# Reading a nanobody interface on an archaeal glutaredoxin

The target was a glutaredoxin from Methanomicrobiales, a member of a family of small thiol redox proteins. All structures and outcomes here were predicted by computer, and none was tested experimentally.

Target sequence: MSDSKNIIVYSLEVCPNCEILKSYLQKKEIMYTERSLDDPEALTDLRMNGIFVMEAPVLQIDEEYLTSKEIFAHGEVQNSVEELCKR

Starting nanobody: QVQLQESGGGLVQAGGSLRLSCAASGTISGIYNSGWYRQAPGKEREFVAAIDSDGGTAYADSVKGRFTISRDNAKNTVYLQMNSLKPEDTAVYYCAVEDLSDDGERYVKYWGQGTQVTVSS

Computed backbone of the complex, before any changes:
């Protein structure tokens, strides 16, 4: 039985915070998939889930979405992100 | 349309320095992110450094502490200061920019044509 959460990083290719988040998740051994914000379907899915910001990255954890302002503090990924991904 | 022109590449000895420039021209609604990528012969293009509109940066592990990305918004130019160069840094370096479309509803990515950096041992 799988107990891992469905974790999706919505990113842009040229994006410092996207690289920081991906490196953080990889170092914490958190598995994720990536969707591009260049993809109109990815943007549509975010809007359908109440995310209207044009900032990258956005982090999806199952049915919950974190915007960049919720992911980062002082240029670093907040410690609560690991807890949310593993809860 | 946005056009990107890289400059500043060349041949340099190991331990040396180079400064790359990427000048953006054309219609720019607002550069969101700028970055540098590189591709060595027979390898996939890899991320080097990026800078966002707020000045936040990220670097590939292989260049941290040696390379510094910066931008001059008045000139629409992004720079890559490359210090302590190693032969492994030999590659074509590409500038990339992500900007918003005219209607603000999607992102548009632009690439430069590349500039060669060759680091001799």

The site centred on the target's loop from L12 to C15 and the helix beginning at P16. Beside them lay the target's L37 and acidic D38, a helix bearing L43 and R47, and a loop from M54 to A56. Each variant was built on the running best, initially the starting nanobody.

## CDR1 and its neighbours, facing target L12, P16 and M54

Carrying Y32R in CDR1 and A58N in CDR2, the binder was predicted to be greatly impaired relative to the running best. Its Y32 had rested against target L12 and hydrogen-bonded to the backbone of target A56, while its A58 had lain against target P16. The variant could not be placed reliably, so its new contacts were unknown.

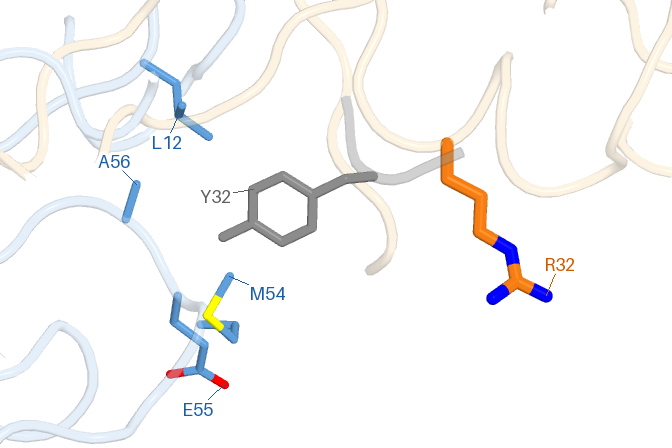
Y32R laid onto the earlier pose near target L12, M54, E55 and A56, with the old side chain gray, the new one orange and target residues blue. In every panel, a dashed line is a polar contact in that particular model; the description keeps to bonds found in a majority of the models.

With Y32R and A58K in place, the binder appeared in the prediction to fall far short of the running best. Again no dependable pose emerged. Arginine may have replaced the ring poorly beside target L12, or lysine may have been too long for alanine's place at target P16.

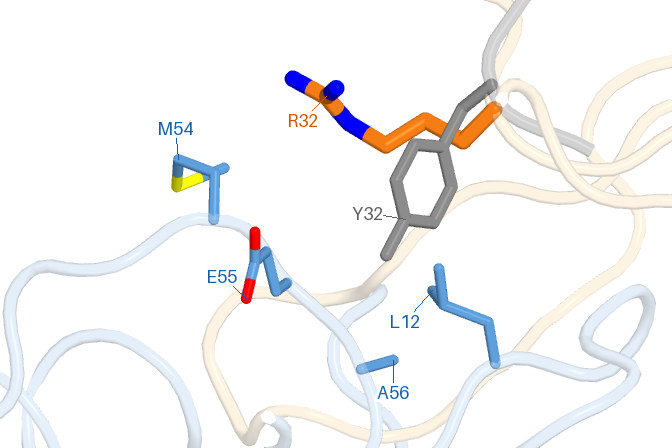
Y32R from this variant, overlaid on the earlier pose beside target L12, M54, E55 and A56.

Owing to I51Y in CDR2 and R106K in CDR3, the modelled complex weakened sharply. Binder I51 had only grazed target P16, and binder R106 had brushed target L43 and M54. Such faint contacts did not explain the loss, and the new pose was uncertain.

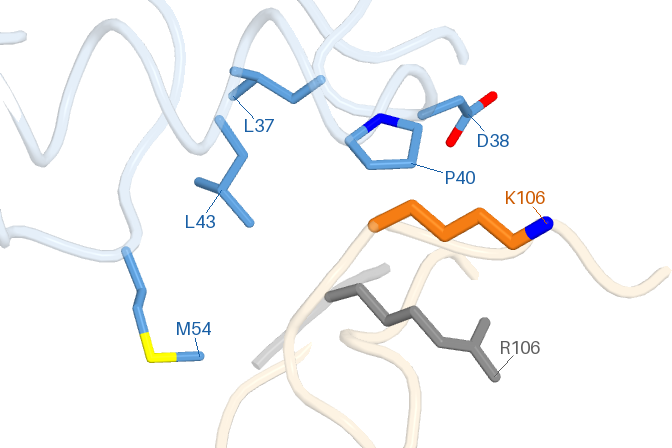
R106K near target L37, D38, L43 and M54.

Carrying T57S in CDR2 and Y107Q in CDR3, the binder was expected to bind less well than the running best. Its T57 had been peripheral, but its Y107 had covered target L12, L37 and M54 and hydrogen-bonded to the M54 backbone. Removing a ring from that hydrophobic patch was a plausible cause, though there was no trustworthy pose to confirm it.

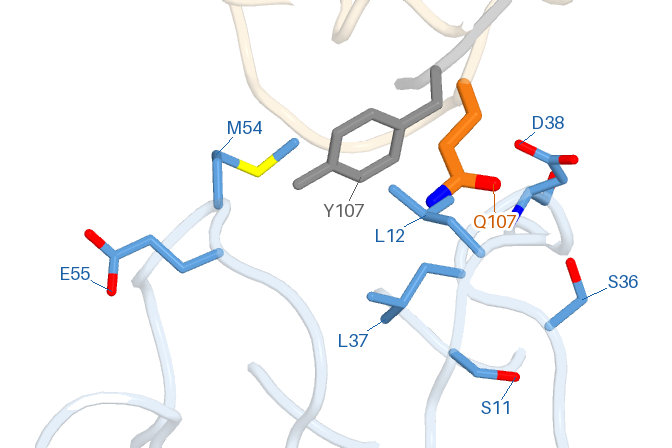
Y107Q laid onto the earlier pose among target L12, L37, D38 and M54.

With Y32W and S34I in CDR1, the binder was predicted to underperform the running best badly. Both mutations added bulk, one beside target L12 and the other where serine had just reached target V14. Crowding was possible, but the variant's placement was unresolved.

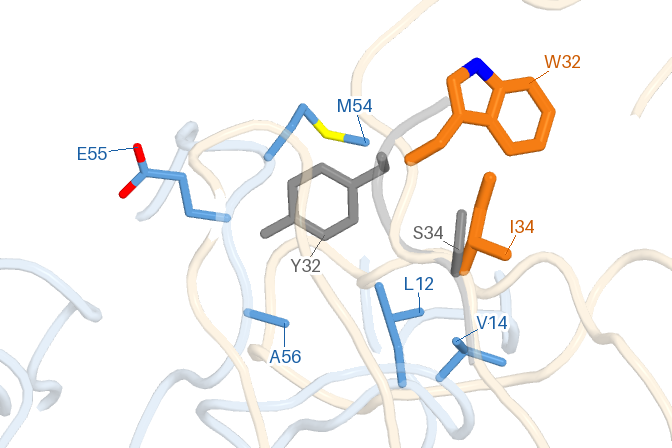
Y32W and S34I on the earlier pose, with target L12, V14, M54 and A56.

Owing to Y32E and T57F, the computed complex became much weaker and lacked a well-defined pose. Glutamate put a charge where the binder's ring had met nonpolar target L12, and phenylalanine enlarged a residue that had skimmed target P16 and I20. Either could have been responsible.

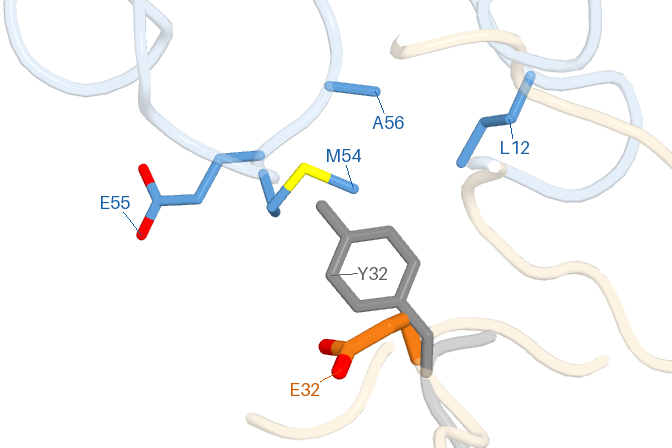
Y32E superimposed on the earlier pose near target L12, M54, E55 and A56.

Carrying Y32N and I51L, the binder was severely impaired in predicted binding. No reliable pose showed whether the shorter asparagine could still reach target L12 or A56. The recurring losses suggested that tyrosine suited binder position 32, although it had never been changed alone.

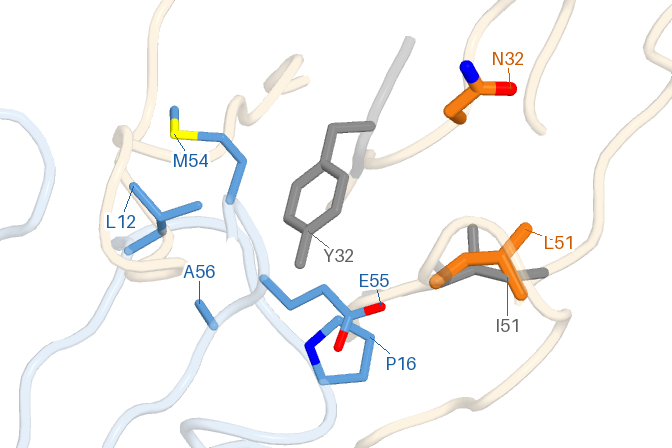
Y32N and I51L on the earlier pose, beside target L12, P16, M54 and A56.

## CDR2 and CDR3, around target P16, E13 and D38

With G56Y in CDR2 and E98R in CDR3, the binder was predicted to outbind the running best by a wide margin, and this variant took its place. Binder E98 had lain against target L12 and V14 and hydrogen-bonded to the E13 and V14 backbones, but it held a negative charge near target D38. Arginine kept the packing and the E13 bond while forming a salt bridge with D38.

At binder position 56, glycine had hardly met target P16, whereas tyrosine reached target H74 and G75. Elsewhere, binder N33 gained packing against target P16, and binder Y107 left target L12 and L37. Turning repulsion into attraction at D38 probably helped, although the two mutations were not separated here.

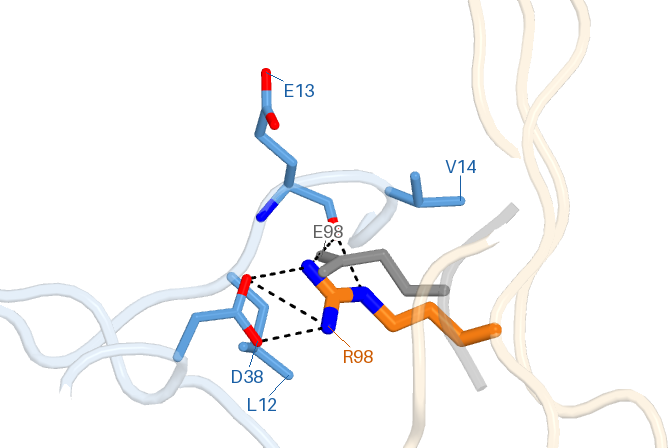
E98R with target L12, E13, V14 and D38.

Owing to A50G in CDR2 and Y107Q, the modelled complex weakened. Glycine gave up most of alanine's contact with target P16. Glutamine exchanged the ring's packing against target M54 for contact with target L12 and a hydrogen bond to the M54 backbone. The pose shifted, and the new contacts apparently did not repay the lost nonpolar surface.

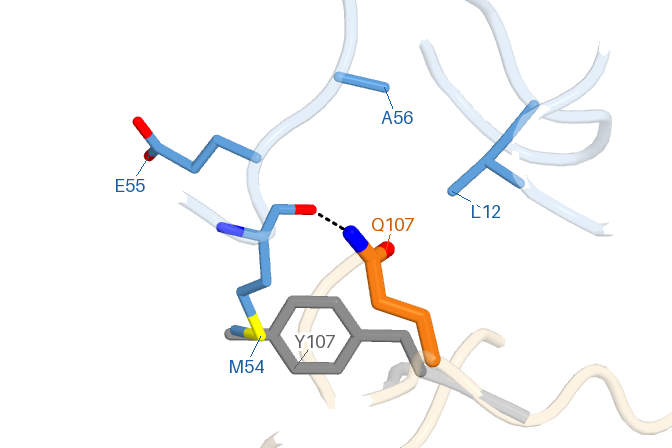
Y107Q beside target L12, M54, E55 and A56.

Carrying Y56T and the CDR3 mutation K109A, the binder improved in predicted binding and became the running best. Threonine let go of target H74 and G75 and only brushed target P16, N17 and I20. Alanine dropped lysine's salt bridge to target E13 and its contact with target V14. Meanwhile binder W111 settled against E13, and binder A58 left target I20. These changes did not readily explain a gain, but they suggested that neither Y56 nor K109 was essential.

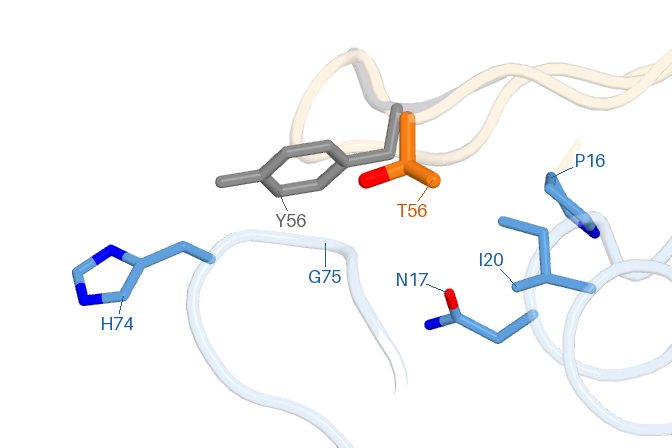
Y56T with target P16, N17, I20, H74 and G75.

With G35Q in CDR1 and T56P in place, the modelled binder lagged far behind the running best and could not be positioned with confidence. Its G35 had sat at the margin of target V14, where a side chain may not have fitted. Proline could also have distorted CDR2.

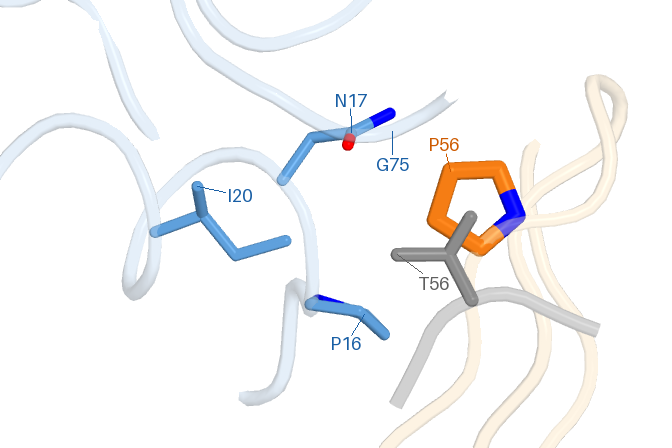
T56P near target P16, N17, I20 and G75.

Owing to S34D and R98A, the predicted complex weakened greatly. Alanine still touched target V14 but lost arginine's contacts with target L12, E13 and D38, and a salt bridge between binder R45 and target E13 also disappeared. Aspartate, like serine before it, scarcely reached V14. Losing arginine seemed the likelier cause, though an extra acid near this acidic surface may have contributed.

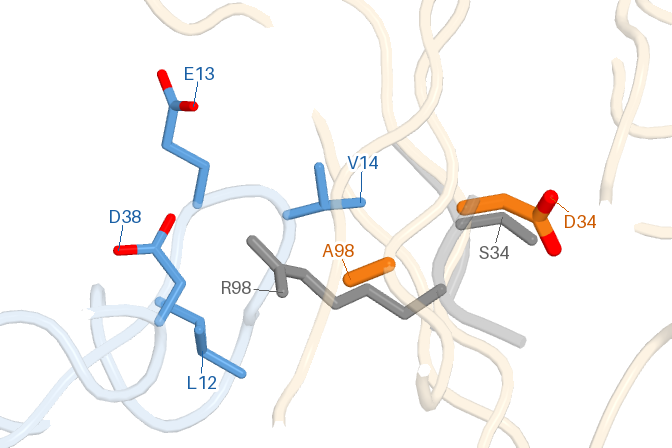
R98A and S34D with target L12, E13, V14 and D38.

Carrying R98D and Y107A, the binder was computed to be heavily impaired relative to the running best. It adopted a different pose, in which its D98 paired with target R47 and its A107 made a backbone-to-backbone hydrogen bond with target D38. Reversing the charge and removing the ring at target M54 probably undermined the original arrangement, so a new salt bridge was no sign of progress.

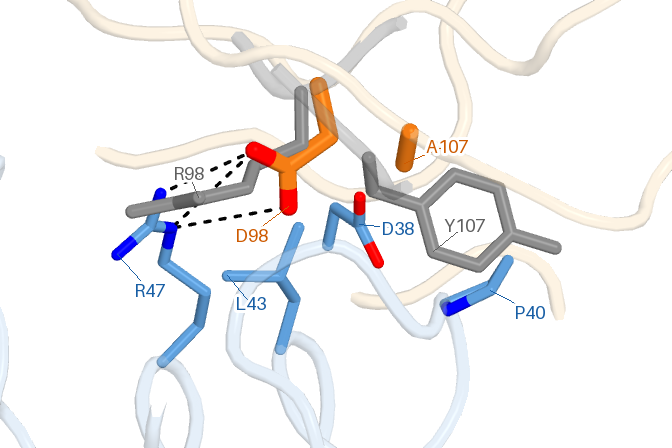
R98D and Y107A, with the old binder laid onto the new pose near target D38, P40, L43 and R47.

## The loops between target V14 and R47

With Y32D and Y107E in place, the binder was predicted to underperform the running best. Its Y32 had by then only skirted target E55 and A56, and aspartate made no lasting contact. Glutamate lost the packing against target M54 and sat at the fringe of like-charged target D38. Binder N33 also lost its hold on target V14, and a new salt bridge from binder D61 to target K27 apparently could not compensate.

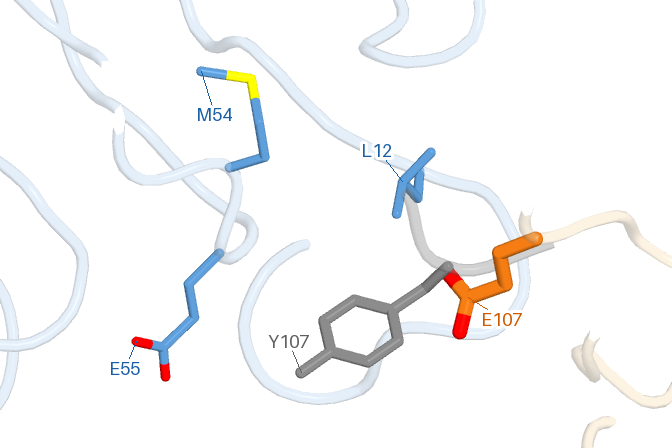
Y107E near target L12, M54 and E55.

Owing to N33I in CDR1 and E105I in CDR3, the computed complex lost much of its strength. Binder N33 had hydrogen-bonded to the target's V14 backbone while nestling against V14 and P16, and binder E105 had paired with target R47. An isoleucine side chain could supply neither polar interaction, though the resulting pose was too uncertain to read.

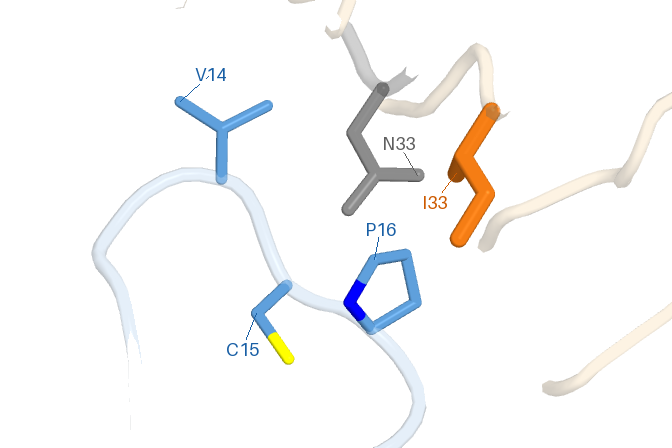
N33I with target V14, C15 and P16.

Carrying G35S and the CDR3 mutation G104Y, the binder was expected to bind far less well than the running best. The glycines had made only glancing contact with target V14 and M54, respectively, and the variant had no clear placement. Glycine's small size or backbone freedom may have mattered at either position.

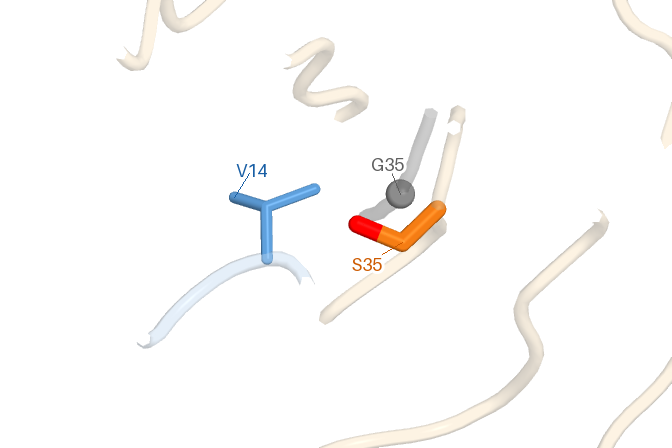
G35S beside target V14.

With A50P and E105L in place, the binder appeared to roughly match the running best in predicted binding, and neither mutation was kept. Proline extended alanine's contact from target P16 to V14 and C15, and binder T56 closed in on P16. Leucine lost the salt bridge to target R47. Either the effects offset each other or both were small.

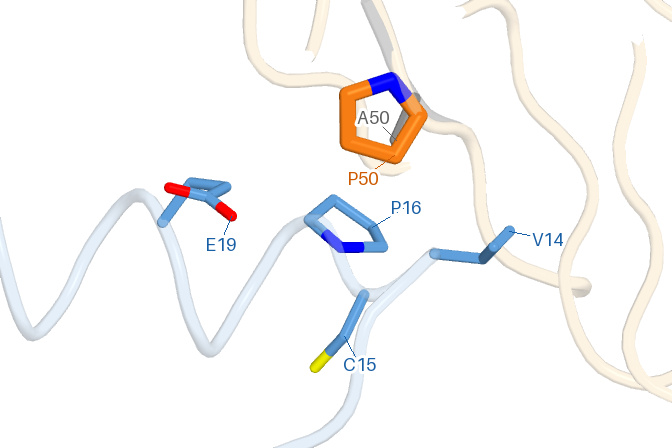
A50P among target V14, C15, P16 and E19.

Owing to R98N and L100I in CDR3, the modelled complex weakened drastically. Asparagine still lay against target L12 and V14 and hydrogen-bonded to the backbone, now at V14, but it had no salt bridge to target D38. Isoleucine lost only a faint contact with target M54. This suggested that packing alone was insufficient at binder position 98, and that arginine's charge and reach mattered.

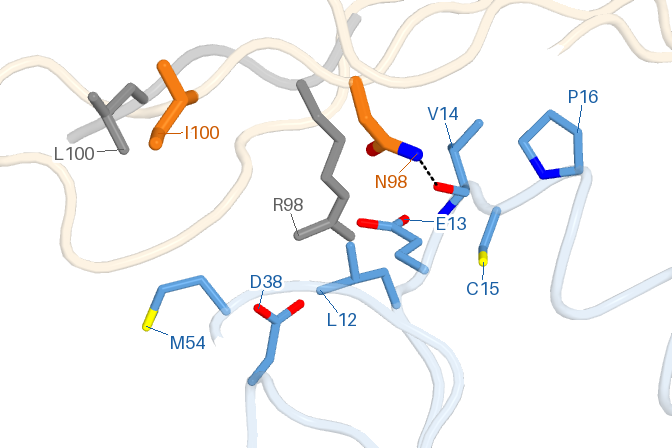
R98N and L100I with target L12, E13, V14, D38 and M54.

Carrying N33L and the CDR2 mutation D52V, the binder was greatly impaired in predicted binding, with no credible pose. Leucine lacked the amide suited to bonding with the target's V14 backbone, and valine put a branched nonpolar group where aspartate had met target P16. As with N33I, the lost hydrogen bond was a plausible but unproven cause.

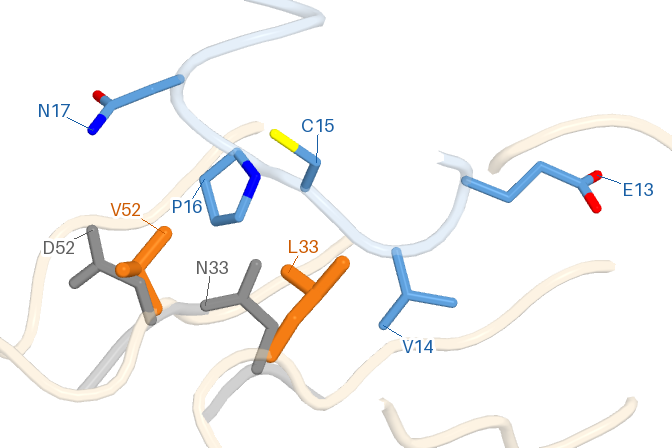
N33L and D52V laid onto the earlier pose near target V14, C15, P16 and N17.

## The interface as a whole

The best design overall came from G56Y and E98R followed by Y56T and K109A. It differed from the start by G56T, E98R and K109A, and was predicted to bind far better, with a confidently modelled interface.

Final nanobody: QVQLQESGGGLVQAGGSLRLSCAASGTISGIYNSGWYRQAPGKEREFVAAIDSDGTTAYADSVKGRFTISRDNAKNTVYLQMNSLKPEDTAVYYCAVRDLSDDGERYVAYWGQGTQVTVSS

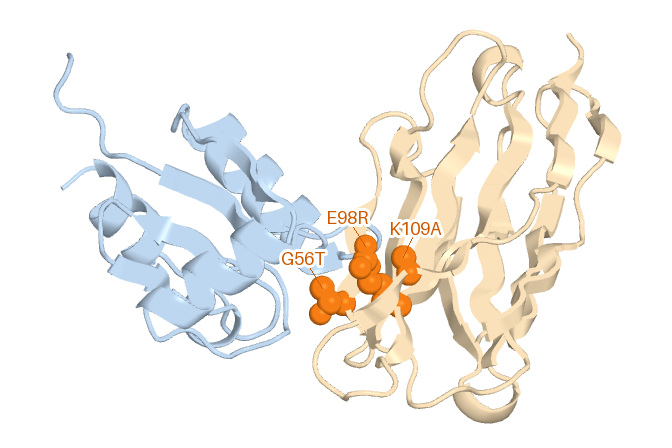
The whole final complex, with the target pale blue, the binder pale orange and the side chains of G56T, E98R and K109A as orange spheres.

The predictions favored a binder that gripped the target's L12 to V14 loop while complementing the charge of D38. Arginine at binder position 98 did both, and variants with acidic or shorter neutral residues there fared far worse. Binder N33 and framework Y37 supplied hydrogen bonds to the target's V14 backbone. Framework R45 and W111 met target E13, and framework F47 met target E19.

Around that core, the favored design kept compact A50, D52 and A58 against target P16 and aromatic Y107 against target M54. There appeared to be more freedom at binder positions 56 and 109, and the salt bridge from binder E105 to target R47 could be given up when A50P accompanied the change.

Because mutations came in pairs, each single-position lesson remained an inference. With that caution, the predictions favored retaining the binder's Y32 and G35, and avoiding hydrophobic replacements for N33, loss of the ring at position 107 and negative charge near target D38.